# Fitting a nanobody to the strands and loops of a MakABE regulator

How does a binder cover an oily patch without stranding the polar groups around it? That is the problem posed by this site on a Pseudomonas protein, the alpha-pore-forming tripartite toxin MakABE regulator. Its strands expose leucine, valine and tyrosine side chains, while aspartates and asparagines lie nearby.

The target sequence, which may be one domain of the protein: MSSISALIVIDTDGALASGSAMDNAYLVDTKGYLGSWGEGTSTLNTVCQDGQVVIWSIAALNPNADVAITGFLGEMVSSGICRPSTNGPQGDQLWSGLVQSRQQFACFAYTVTLSVAGKSMSLNSSLKIA

The starting nanobody: QVQLQESGGGLVQAGGSLRLTCALSERVANAVISGWFRQPPGKEREFVASLLRVPGRTHYTDSVKGRFTISRDNAENTLYLQMNSLKTEDTAVYYCAARELNAGRRGFEPDYWGQGTQVTVSS

Modelled complex:
Amino acid sequence: MSSISALIVIDTDGALASGSAMDNAYLVDTKGYLGSWGEGTSTLNTVCQDGQVVIWSIAALNPNADVAITGFLGEMVSSGICRPSTNGPQGDQLWSGLVQSRQQFACFAYTVTLSVAGKSMSLNSSLKIA
Amino acid sequence: QVQLQESGGGLVQAGGSLRLTCALSERVANAVISGWFRQPPGKEREFVASLLRVPGRTHYTDSVKGRFTISRDNAENTLYLQMNSLKTEDTAVYYCAARELNAGRRGFEPDYWGQGTQVTVSS
């Protein structure tokens, strides 16, 4: 059973200046060249398979980052396809979730809620089960 | 074992230009974030610039914005720092750095560092 590591990279200066994480965030994973599609868009598509674990983390482009994932919302969560949870200290934690396709091989939207320098922000992405 | 190797440092007059090169080993060629730090004389190492490998988004410390450009040649696994309009305060040992995709860490906290290359800007 393999896992997918997904890193959310934030341009914190841009996010704070605009009030928008979505225009200043990028999702990157370790399974080859599967970074963000449509630079600056609100959605990223992570391709996975039933039974995989997705592990989310967050980083900033600069070293003075005060960024954290605070939760997950949306169709992916409410439908039970993947319900990420954390097992670490707040602000430094990994968020992981088991993908359960429930016989649905489609794209499922989700929203990641964030703290950027103490301000609440969010970004939208999607998970495609292939 | 050397994972990042800088070159291209040297002595240059203020107002001049210099291009730093960092050879990335295969171990770190797929690093998510790469970048440059510098350590001025008598000061702690400080951030200069970073580049997200995909989609190529860059970030610069304020003091170098508009003068320095970070870029990467993926075919040659080489990271560059083009430094224009150099000032005496840019004098430092410059380090190439890279971060793997690691869970549990925030910020650009490099996993790998180069040995450093000296840049000296004279008036």
């Amino acid at each position: 059973m393999s896992s997918i590591s997904a890193l959310i990279v934030i341009d914190t200066d841009g996010a704070l200046a605009s009030g928008s994480a979505m225009d200043n965030a990028y999702l990157v994973d370790t399974k080859g060249y599967l970074g963000s599609w449509g630079e600056g868009t609100s959605t990223l598509n992570t391709v996975c398979q039933d039974g995989q674990v997705v592990i989310w983390s967050i980083a900033a482009l600069n070293p003075n980052a005060d960024v954290a994932i605070t939760g997950f919302l949306g169709e992916m969560v409410s439908s039970g396809i993947c319900r990420p949870s954390t097992n670490g200290p707040q602000g430094d934690q990994l968020w992981s979730g088991l993908v359960q396709s429930r016989q649905q091989f489609a794209c499922f939207a989700y929203t990641v809620t964030l703290s950027v320098a103490g301000k609440s922000m969010s970004l939208n992405s999607s998970l495609k089960i292939a | 074992q050397v994972q990042l190797q800088e070159s291209g440092g040297g002595l240059v007059q203020a107002g001049g230009s210099l291009r730093l090169t960092c050879a990335l080993s295969e171990r770190v060629a797929n690093a998510v974030i790469s970048g440059w730090f510098r350590q001025p004389p008598g000061k702690e190492r400080e951030f200069v610039a970073s580049l997200l490998r995909v989609p190529g988004r860059t970030h610069y410390t304020d003091s170098v914005k508009g003068r320095f450009t970070i870029s990467r040649d993926n075919a040659e696994n080489t990271l560059y720092l083009q430094m224009n309009s150099l000032k005496t305060e840019d004098t430092a040992v410059y380090y190439c750095a890279a971060r793997e995709l690691n869970a549990g860490r925030r910020g650009f906290e490099p996993d790998y560092w180069g040995q450093g290359t000296q840049v000296t800007v004279s008036s």

Residues are numbered sequentially along each chain, not by an antibody scheme, and every swap is in the nanobody. All structures, and the effects of all swaps, are computed rather than measured. Each variant is made from the working design, the best so far, and compared with it. Swaps come in pairs, so their separate effects can only be inferred.

## CDR1, CDR2 and the target's strand face

The nanobody's S50 hydrogen-bonds to the backbone of target L61. Its R57 forms a salt bridge with target D11, hydrogen-bonds to target N24 and Y26, and lies against Y26 and L61. What happens when both turn aromatic, with S50W and R57Y?

The variant ranks worse, and the model cannot place it reliably. Tryptophan lacks serine's small hydroxyl and tyrosine lacks arginine's charge, so lost polar contacts or crowding could be responsible.

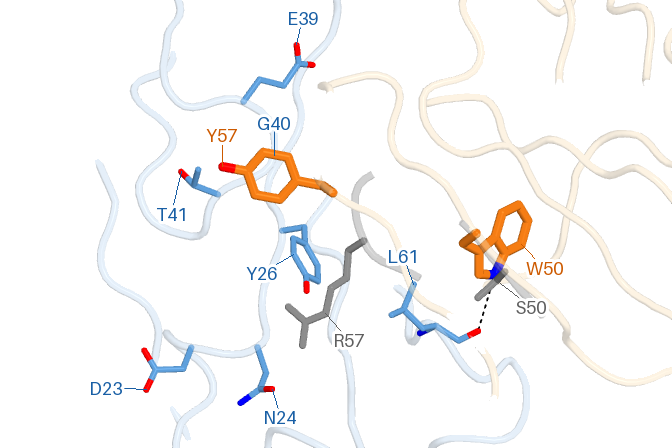
R57Y and S50W near target N24, Y26 and L61, with old side chains in gray, new ones in orange and target residues in blue. In every panel, a dashed line is a polar contact in that particular model; the discussion ignores those that don't recur across predictions.

The nanobody's I33 rests on target V9, and its L52 on target V9 and Y26. What does shrinking one and enlarging the other do, as in I33V and L52F?

The ranking is about the same, so the working design stays. V33 has no steady contact, while F52 keeps target V9 and trades Y26 for A59, A60 and L61. Gains and losses in packing may cancel.

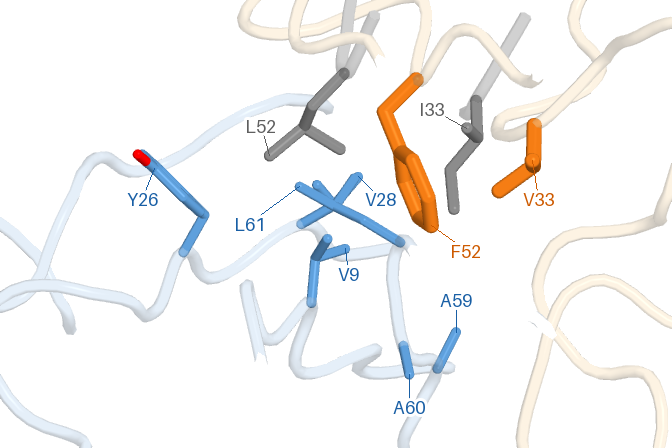
L52F and I33V with target V9, Y26, A59, A60 and L61.

How about L52W, at that same spot over target V9 and Y26, with R99F, where the CDR3 arginine only grazes target L7 and A59?

This pair underperforms in silico and yields no trustworthy docked structure. Two bulky rings may be too much for the middle of the interface, but there are no contacts to check this against.

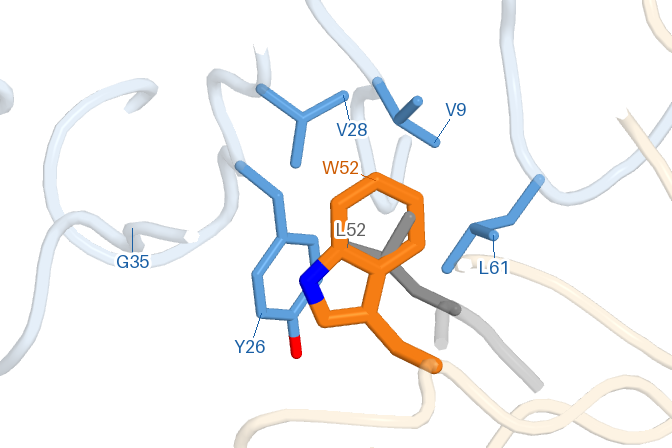
L52W beside target V9, Y26, V28 and L61.

The nanobody's R57 pairs with target D11, while its G107 skims the target around A59 and A65. What follows from R57K and G107F?

Predicted binding is essentially unchanged, and neither swap is kept. K57 gives up the hydrogen bonds to target N24 and Y26 but retains the salt bridge and packing, and F107 only brushes target P63 and A65. A positive charge on a long, flexible stem may be what matters most at 57.

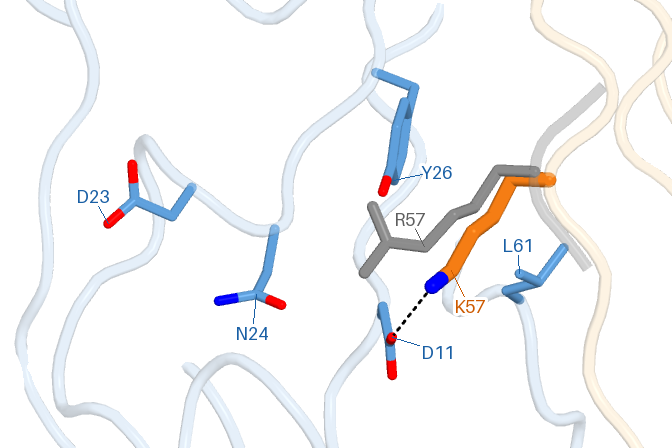
R57K with target D11, N24, Y26 and L61.

In CDR1, V32 sits against target L7 and V28, and in CDR2, P55 leans on target Y26. How does the complex respond to V32Y and P55T?

The swaps are predicted to destabilize it, and no dependable binding mode emerges. Tyrosine may overfill the valine's space, or CDR2 may miss the rigidity of proline.

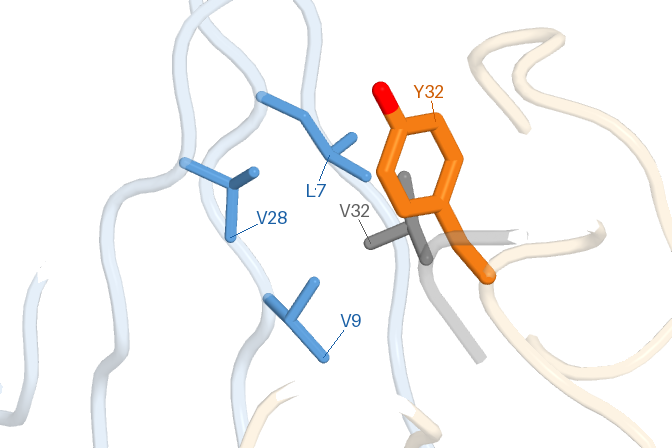
V32Y next to target L7, V9 and V28.

## CDR3 and CDR2 across the strands and loops

The nanobody's L101 covers target S5, L7, D29 and T30, and the backbone of its F108 hydrogen-bonds to that of target A60. What comes of L101I and F108K?

The variant ranks far better and becomes the working design. I101 keeps the leucine's partners and adds target A6 and V28. K108 loses the backbone bond and lightly touches target P63 and D66, while the nanobody's framework F37 now meets P63 and its R57 lets go of target N24. Isoleucine, branched close to the backbone, may fit the strands more snugly, and lysine may suit the acidic neighborhood of D66. Either or both could account for the gain.

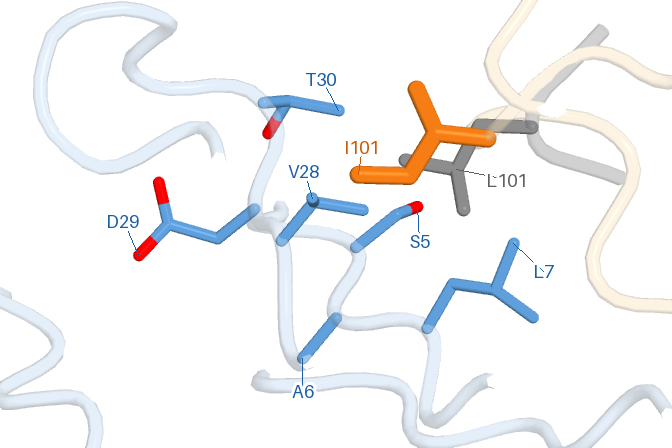
L101I among target S5, A6, L7, V28, D29 and T30.

Back in CDR2, R57 still engages target D11, Y26 and L61, and H59 lies against target L61 and N62. What if both become phenylalanine, through R57F and H59F?

The pair is predicted to diminish binding sharply. F57 touches only target Y26, with no salt bridge or hydrogen bond, and F59 adds target D13 to the histidine's partners. Target D11 loses its counter-charge while another aspartate gains an oily neighbor, a plausible cost given that lysine at 57 was tolerated.

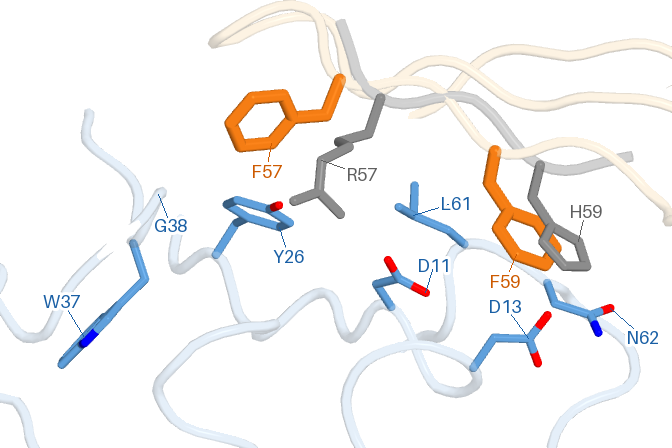
H59F and R57F with target D11, D13, Y26, L61 and N62.

The nanobody's L52 lies over target V9 and Y26, and its K108 is at the fringe of target P63 and D66. How do L52Y and K108A fare?

They rank worse. Y52 keeps both partners and also reaches target V28, while A108 just grazes target A59. The added packing does not explain a decline, but burying a hydroxyl or removing the charge near D66 might.

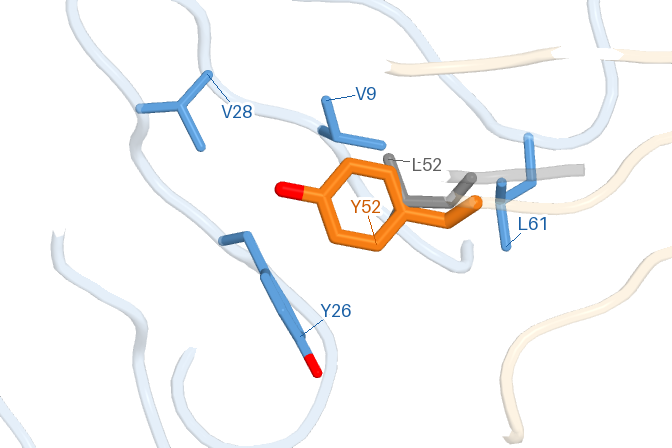
L52Y against target V9, Y26, V28 and L61.

Consider V32I, at the nanobody's contact with target L7 and V28, together with G107P, at a glycine that now has no steady partner. Does the ranking move?

Hardly, and the working design stands. I32 holds target V28 but loses L7, and P107 makes only glancing contact with target I58, A59 and G91. An extra carbon at 32 appears tolerable without improving the fit.

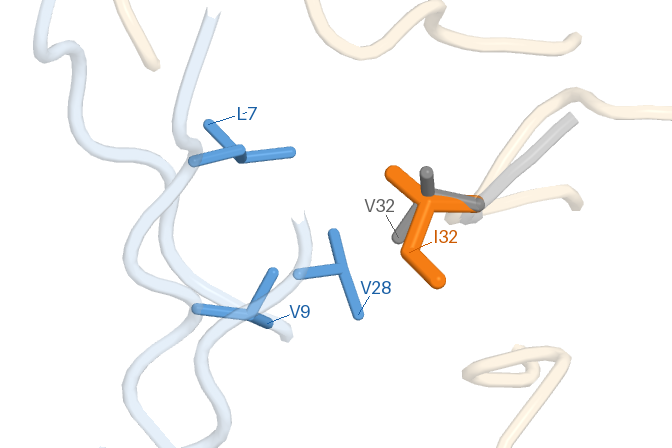
V32I with target L7, V9 and V28.

## The rim of the interface

In the working design, V54 has no steady contact and T58 merely brushes target L61. What do the larger side chains of V54L and T58W bring?

Predicted binding stays level, and the pair is set aside. L54 reaches target G40, W58 remains at the margin of L61, and the nanobody's I101 loses target L7. The tryptophan probably leaves most of its surface in water.

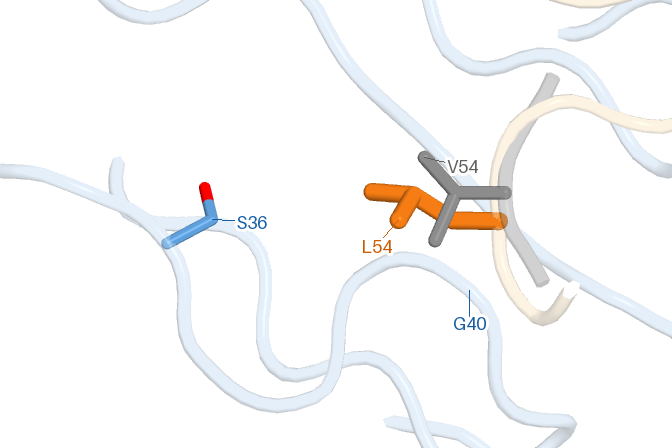
V54L near target S36 and G40.

What about L52I, over target V9 and Y26, with N102R, where the asparagine lightly touches target S5?

This variant performs about as well in silico and is not adopted. I52 keeps the leucine's partners, R102 stays marginal to target S5, and the backbone of the nanobody's G107 gains a hydrogen bond to target Q93. The two isomers seem to do similar work at 52.

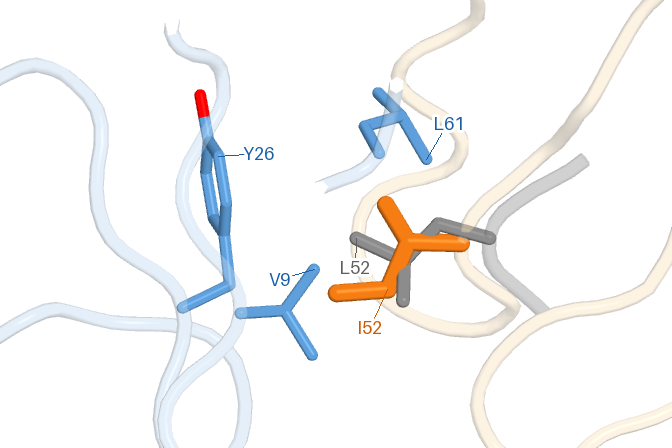
L52I beside target V9, Y26 and L61.

The nanobody's T58 grazes target L61. Its R106 began in a salt bridge with target D92 but has no steady partner in the working design. What is the effect of T58N and R106K?

The ranking scarcely shifts, so nothing is carried forward. N58 is as peripheral as the threonine and K106 finds no lasting contact, as one might expect of polar exchanges facing solvent.

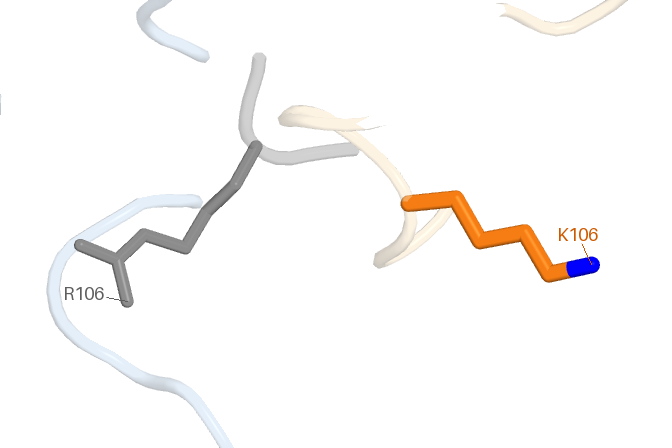
R106K, with the old binder laid onto the new pose and no target residue close enough to draw.

The nanobody's own V28, in CDR1, makes no steady contact, and its R105 skims target D92 and L94. Where do V28T and R105A lead?

They are predicted to boost binding, and both enter the working design. T28 is still off the interface and A105 skims the same target residues, so the contacts do not explain the gain. An effect on loop shape is possible.

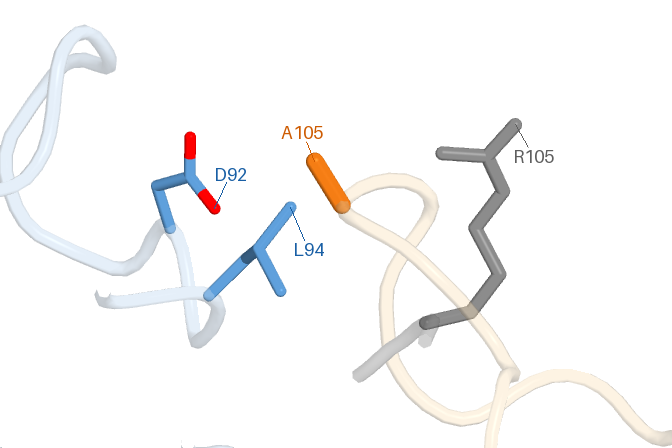
R105A near target D92 and L94, with the old binder laid onto the new pose.

## The loops over the hydrophobic patch

The nanobody's N102 now hydrogen-bonds to target S5, and its G104 just reaches target L94. How does the design take N102Q and G104F?

It ranks worse. Q102 loses the hydrogen bond, F104 settles against target L7 and A59, and the nanobody's V32 slips off target V28. The ring may intrude on existing packing, or the loop may need glycine's flexibility.

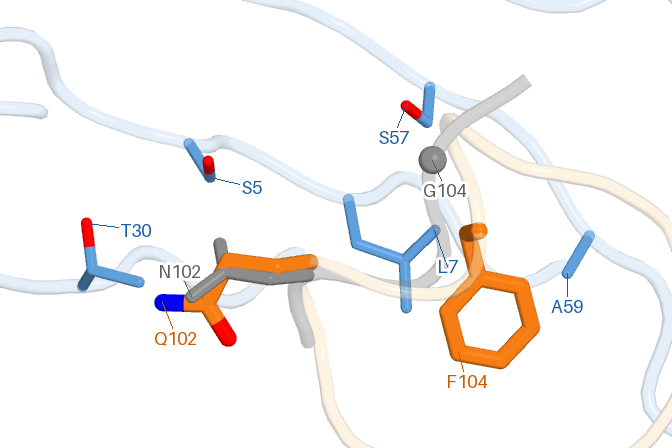
G104F and N102Q with target S5, L7, T30 and A59, the old binder laid onto the new pose.

The nanobody's S50 bonds to the backbone of target L61, and its I101 lies across target S5, L7, V28 and D29. What do S50D and I101F do?

They are predicted to destabilize the complex severely, leaving its arrangement uncertain. Aspartate would bring a charge to an enclosed spot and cannot normally donate a hydrogen bond, while phenylalanine may be too large for 101. Either could be the cause.

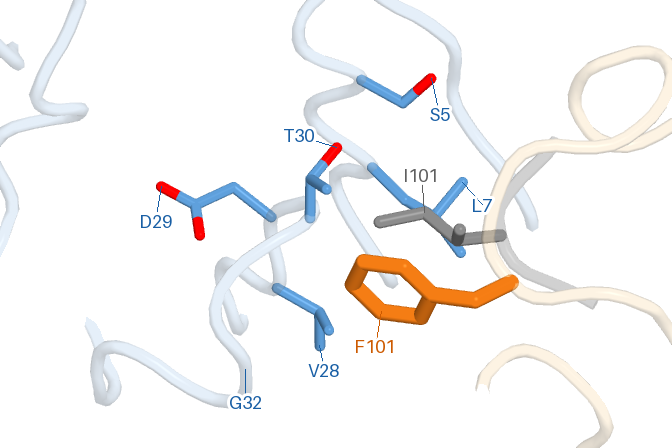
I101F near target S5, L7, V28 and D29, with the variant laid onto the earlier design's pose.

Suppose L52I, over target V9 and Y26, is paired with K108Y, where the lysine brushes target P63, A65 and D66. What then?

The variant underperforms by a wide margin in silico. I52 keeps its partners and adds target L61, whereas Y108 turns toward target Q93. Since L52I was tolerated with a different companion, suspicion falls on K108Y. Every variant that gives up this lysine has ranked worse, which suggests that its charge helps.

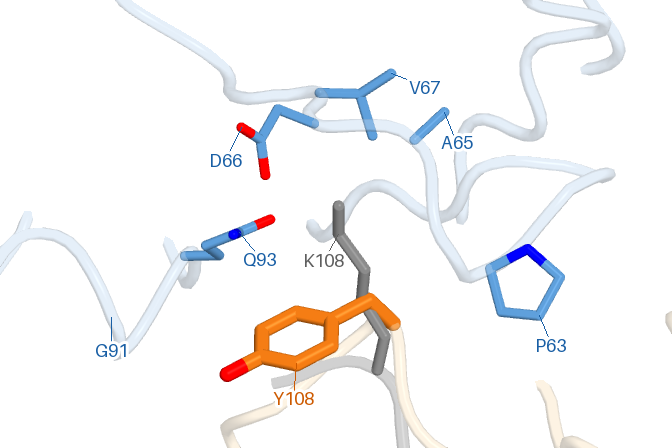
K108Y with target P63, A65, D66 and Q93.

The nanobody's L52 still covers target V9 and Y26, and its G104 still grazes target L94. How do L52M and G104D compare?

Predicted binding diminishes. M52 keeps the same partners and D104 makes no steady contact, so the contacts say little about why. The loss of glycine 104, shared with the G104F variant, is one candidate, and methionine's greater flexibility is another.

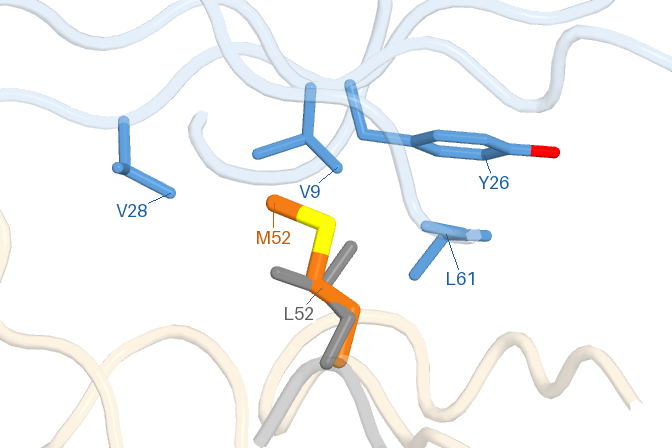
L52M against target V9, Y26, V28 and L61.

## What this target wants from a binder

The best design carries V28T, L101I, R105A and F108K. It ranks far better than the start, and its interface is predicted with confidence.

Its sequence: QVQLQESGGGLVQAGGSLRLTCALSERTANAVISGWFRQPPGKEREFVASLLRVPGRTHYTDSVKGRFTISRDNAENTLYLQMNSLKTEDTAVYYCAAREINAGARGKEPDYWGQGTQVTVSS

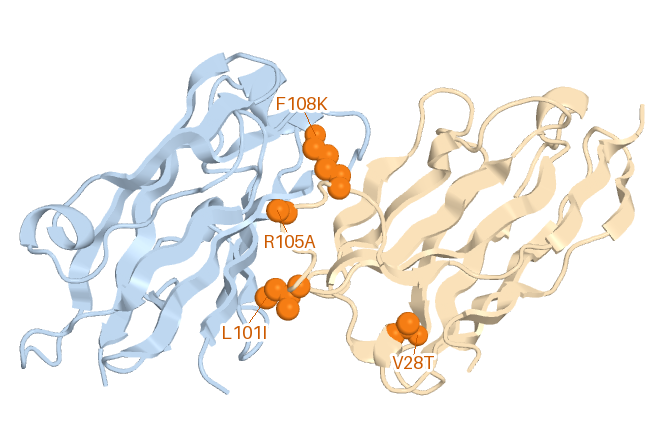
The final complex, with the target in pale blue, the nanobody in pale orange and side chains that differ from the start as orange spheres.

The predictions favor medium-sized aliphatic side chains over the strands: the nanobody's V32, I33, L52 and I101 cover target L7, V9, Y26 and V28. Around them, the nanobody's V54 and P55 meet target Y33, its F37 and F47 meet target P63, its H59 meets target L61 and N62, and its R99 meets target A59.

They also favor a few well-placed polar groups: arginine or lysine at 57 for target D11, serine at 50 for the backbone of target L61, asparagine at 102 for target S5, and lysine at 108 near target D66. Glycine at 104 appears worth keeping, while nanobody positions 58 and 107 tolerate very different residues.

With the caution that every swap had a companion, the predictions argue against bulky rings at 32, 50, 101 and 104, tryptophan or tyrosine at 52, aspartate at 50 or 104, and removing the positive charge from 57 or 108.